Q: Which surface does this minibinder cover on its target, an HTH hxlR-type domain-containing protein from an unclassified Enterococcus?

The target sequence is: MLTKEELPFCPVATTVDLIGNKWKLLIIRELLTGTKRFNEMNRVIDGISPKVLTQNLRKMEEDGIINRKVFAEIPPKVEYSLSELGDSLRPIINSMSDWGTDYIKKIL

The starting binder is: SSKLTPEGKKLLDEIKEKLENADPDWLSEKVKEMKESGNIEKEFKVLYKALKEAKKYYDMAYDFISMLPDLLYEEVGLSSSKILKMFEKAEKE

A: It covers a helical patch rich in basic residues, including target K51 and R58, and the neighboring strands and loop from R68 to Y80. All structures and outcomes here come from computational prediction, so real binding may differ.

Q: With the starting binder as the reference, what about Y to F at position 62 and M to A at position 67?

A: Binder Y62 rests on target V70 and P76, and binder M67 on target F38. Predicted binding is reduced. The mutant has no reliable placement, and either the lost hydroxyl or the shorter nonpolar side chain could be responsible.

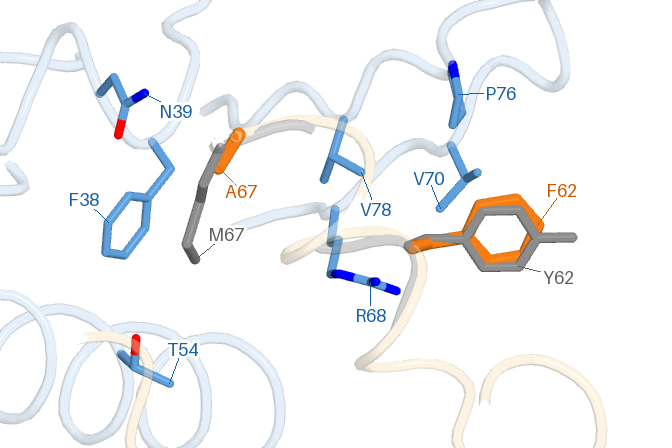
Y to F at position 62 and M to A at position 67, with old side chains gray, new ones orange and target residues, including F38, V70 and P76, blue. Throughout, dashed lines are the polar contacts of just the one model drawn; the text follows the consensus of the predictions, so the two can differ.

Q: And P to Q at position 24 with D to K at position 63?

A: The proline lies against target P50, K51 and T54. The aspartate forms a salt bridge with target R68, hydrogen-bonds to Y80 and touches V78. This mutant ranks far worse. Its pose is uncertain; lysine may repel target R68, though losing the rigid proline could also matter.

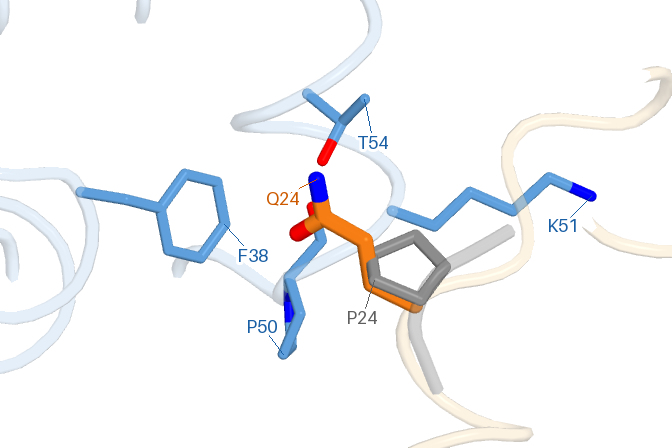
P to Q at position 24, overlaid on the reference pose near target P50, K51 and T54.

Q: What does D to E at position 23 do?

A: This loop aspartate touches target K51. The mutation is predicted to boost binding and enters the reference. Glutamate forms a salt bridge with that lysine, probably thanks to its longer reach. Binder A22 also gains contact with target T54, and binder S66 with target K77 and V78.

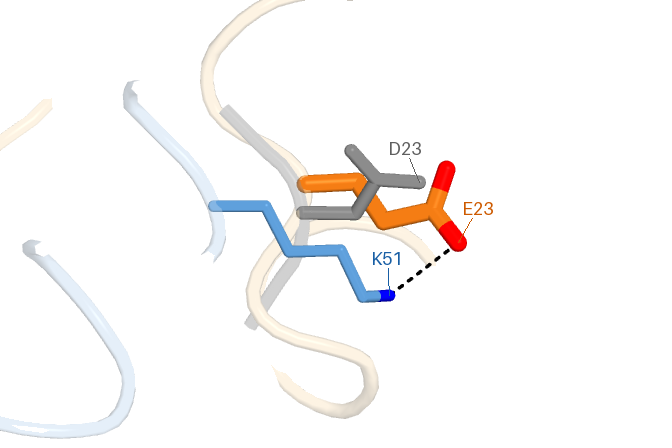
D to E at position 23, beside target K51.

Q: How about F to L at position 87?

A: The phenylalanine, in helix 5, sits on target P75. The predicted effect is strongly negative. No dependable pose emerges, but aromatic rings stack well on proline, and leucine probably cannot replace that flat face.

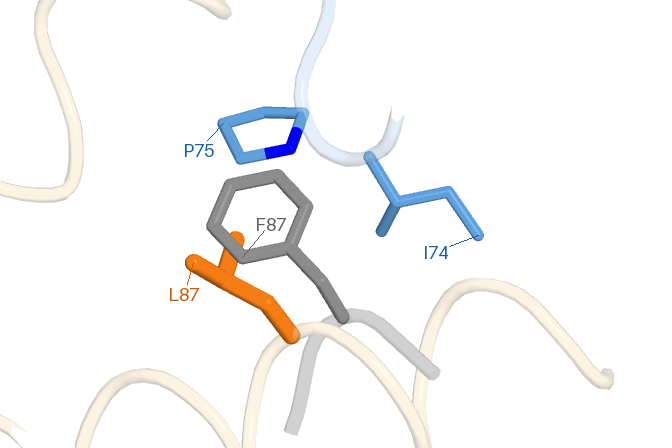
F to L at position 87, near target I74 and P75.

Q: What about D to E at position 59 with M to Y at position 60?

A: Both sit in helix 4. The aspartate holds target R68 through a salt bridge and a backbone hydrogen bond, while the methionine touches target R58 and R68. The mutant outperforms in silico and becomes the reference. Those contacts persist, and tyrosine adds a hydrogen bond to target E61. That may explain the gain, although the mutations are not separated.

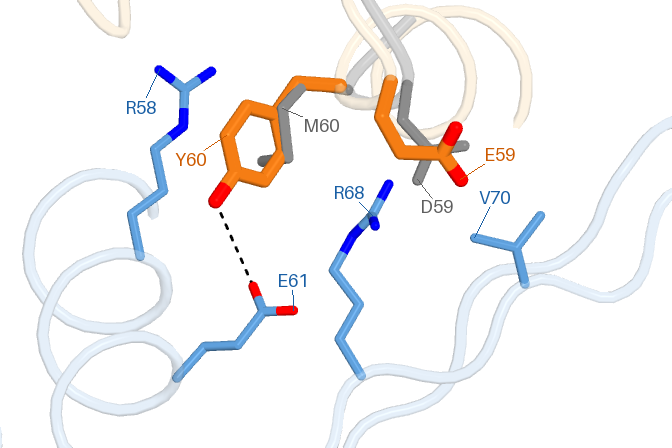
M to Y at position 60 and D to E at position 59, with target R58, E61 and R68.

Q: And E to T at position 23?

A: The glutamate lies against target K51 and pairs with its charge. Predicted binding is greatly reduced. Threonine makes no lasting target contact, suggesting that this position needs both reach and negative charge.

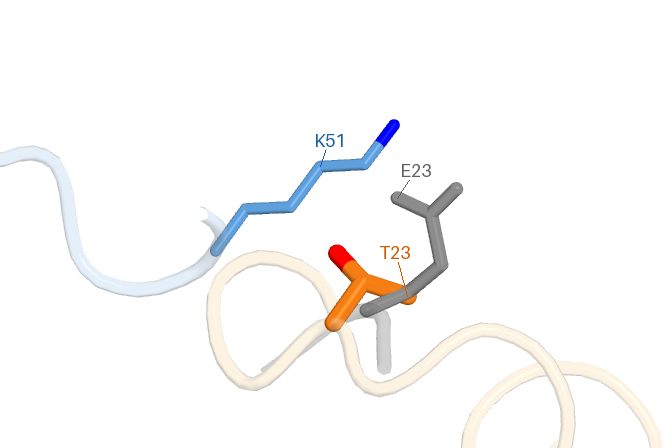
E to T at position 23, beside target K51.

Q: What happens with W to F at position 26, E to D at position 59 and Y to W at position 60?

A: Binder W26 has no stable target contact, the glutamate grips target R68, and the tyrosine meets target R58, E61 and R68. Predicted binding is essentially unchanged, so the reference stays. Positions 26 and 59 behave as before. Binder W60 loses the hydrogen bond to target E61 but adds packing against T54, L57 and Y80, so gains and losses among the mutations may cancel.

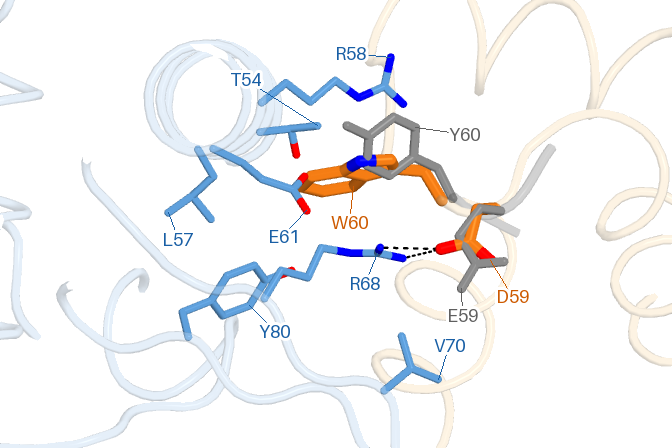
Y to W at position 60 and E to D at position 59, among target L57, R58, E61, R68 and Y80.

Q: What about L to I at position 19?

A: This helix 1 leucine makes a backbone hydrogen bond to target R58. The mutant ranks better and is the new reference. Isoleucine keeps the same bond, so the contacts do not explain the gain.

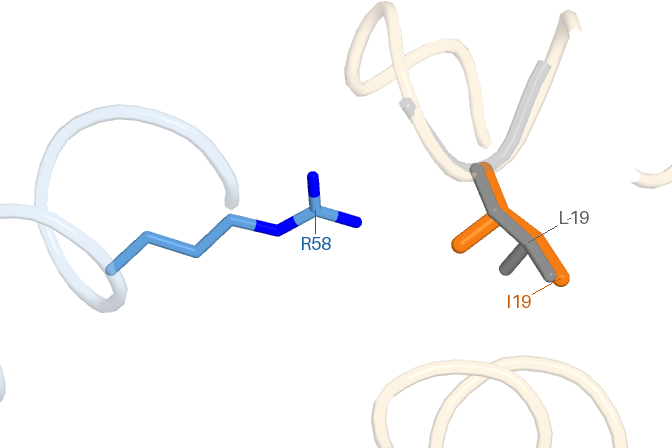
L to I at position 19, near target R58.

Q: And E to Y at position 20?

A: The glutamate only grazes target R58. The predicted effect is about neutral, and the mutation is not kept. Tyrosine is just as peripheral, which may be why it matters little.

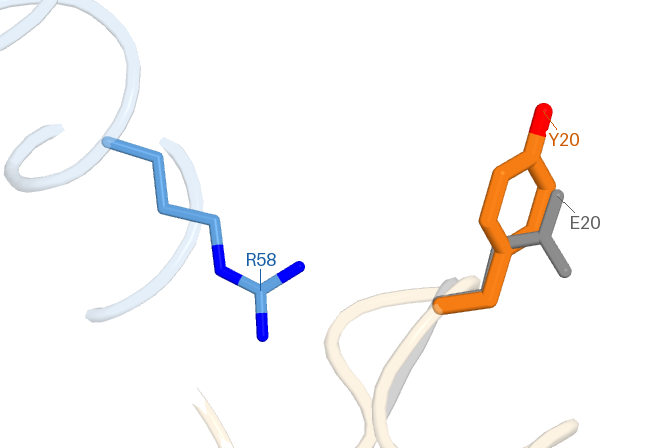
E to Y at position 20, near target R58.

Q: How about Y to R at position 62 with E to L at position 91?

A: The tyrosine covers target V70, A72 and P76, and the glutamate touches target I74. The pair is predicted to diminish binding sharply, leaving no trustworthy pose. Arginine plausibly suits that nonpolar patch poorly, but the leucine may contribute.

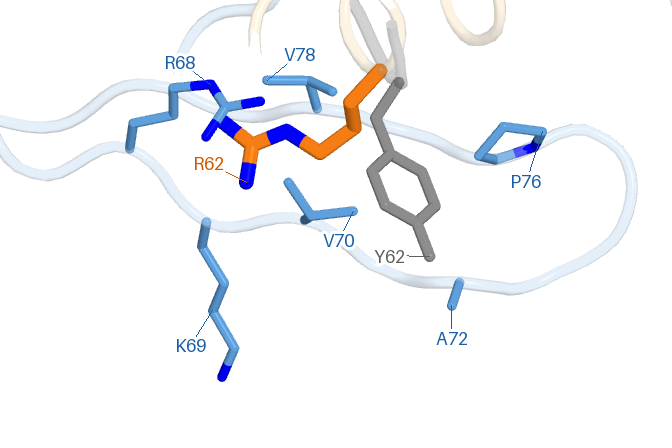
Y to R at position 62, overlaid on the reference pose near target V70, A72 and P76.

Q: What of E to F at position 20 with D to Y at position 63?

A: The glutamate brushes target R58, while the aspartate engages target R68, V78 and Y80. This mutant badly underperforms in silico and cannot be placed reliably. Since another aromatic residue is tolerated at position 20, replacing the small acid at 63 is the likelier cause.

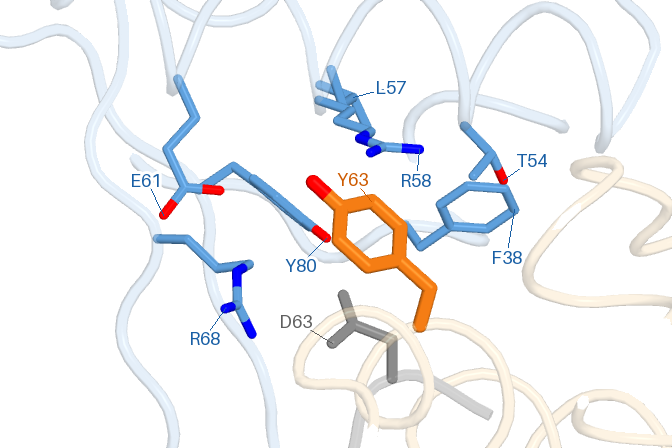
D to Y at position 63, with target residues including R68 and Y80.

Q: And D to N at position 25, E to L at position 59 and Y to Q at position 60?

A: The aspartate touches target P50, the glutamate pairs with target R68, and the tyrosine contacts target R58, E61 and R68. The mutant ranks far worse. Its placement is unclear; removing two acids and a ring beside a basic surface may be costly, but no mutation can be singled out.

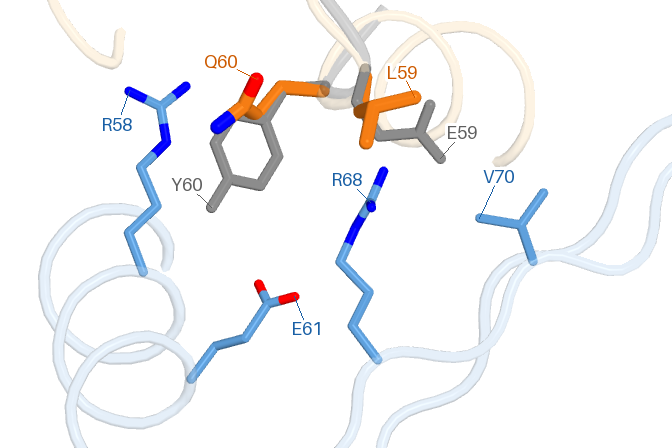
Y to Q at position 60 and E to L at position 59, near target R58, E61 and R68.

Q: What about D to E at position 63, F to Y at position 87 and E to W at position 91?

A: The aspartate meets target R68, V78 and Y80, the phenylalanine target P75, and the glutamate target I74. Predicted binding is much reduced. All those contacts survive, so they offer no explanation, though the larger side chains might fit less comfortably.

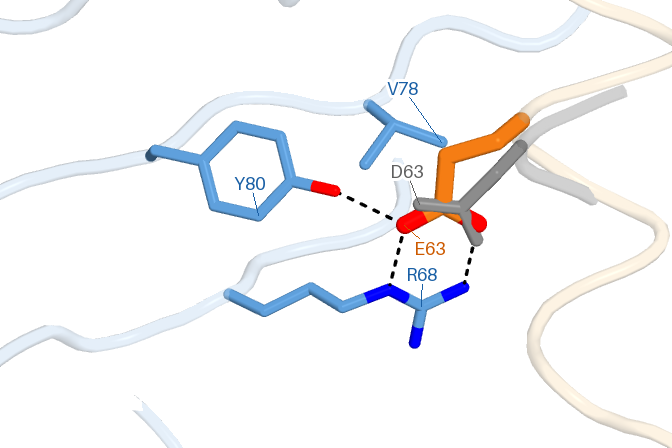
D to E at position 63, with target R68, V78 and Y80.

Q: What does Y to W at position 60 do alone?

A: The tyrosine lies against target R58 and R68 and hydrogen-bonds to E61. The predicted effect is strongly negative. Tryptophan touches target L57, R58, R68 and Y80 but lacks that bond, a possible cause. It is tolerated in the earlier triple mutant, however, so its cost seems to depend on binder positions 19, 26 or 59.

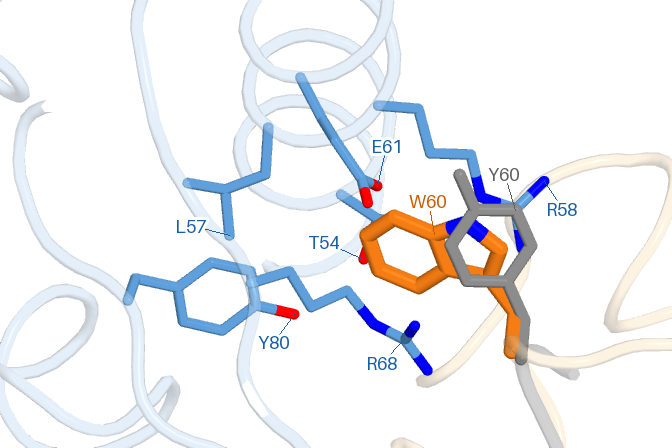
Y to W at position 60, among target L57, R58, E61, R68 and Y80.

Q: How about E to Y at position 20, E to D at position 59 and S to A at position 66?

A: Binder E20 skims target R58, binder E59 holds target R68, and the serine rests on target K77 and V78. Predicted binding is improved, and all three enter the reference. The contacts stay the same. Alanine may help by favoring the helix and suiting the target valine, but its effect is not isolated.

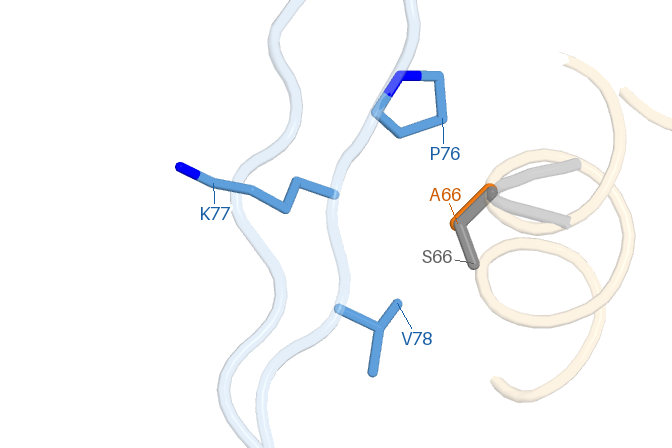
S to A at position 66, beside target P76, K77 and V78.

Q: And A to F at position 22?

A: This loop alanine sits against target T54. The mutant underperforms in silico by a wide margin. Phenylalanine also reaches target Q55 and R58, while binder Y62 loses touch with target A72, suggesting that the bulk shifts the binder.

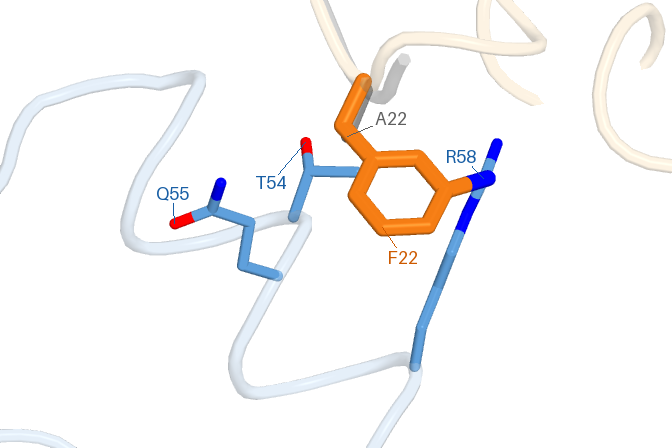
A to F at position 22, near target T54, Q55 and R58.

Q: Which design ranks best overall?

A: The last reference, which ranks far better than the start in the predictions. It carries I19, Y20, E23, Y60 and A66, with position 59 back to aspartate.

Its sequence is: SSKLTPEGKKLLDEIKEKIYNAEPDWLSEKVKEMKESGNIEKEFKVLYKALKEAKKYYDYAYDFIAMLPDLLYEEVGLSSSKILKMFEKAEKE

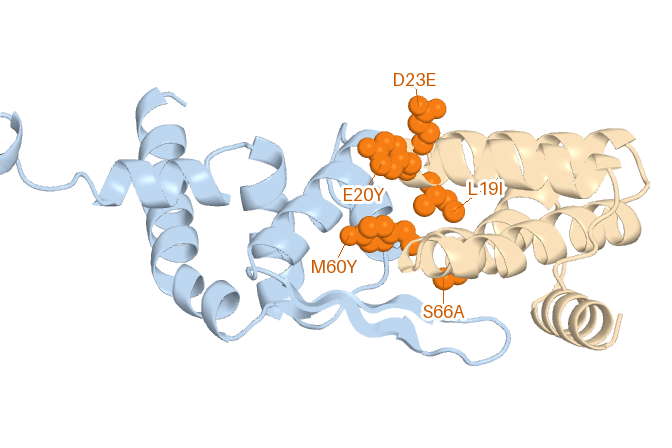
The final complex, with the target pale blue, the binder pale orange and side chains that differ from the start as orange spheres.

Q: What does this target want from a binder?

A: The predictions favor acids facing its basic residues: glutamate at binder position 23 for target K51, and either acid at 59 plus, probably, aspartate at 63 for target R68. They also favor binder Y60 reaching target E61, binder F87 on target P75 and, less certainly, binder Y62 over target V70 and P76. Isoleucine is preferred at binder position 19, and small residues fit at 22 and 66.

On the binder, they argue against bulk at 22, threonine at 23, leucine at 87 and a lone tryptophan swap at 60. Combined mutations also caution against positive charge at 62 or 63. Well-matched charge and shape appear to matter more than simply touching more of the target.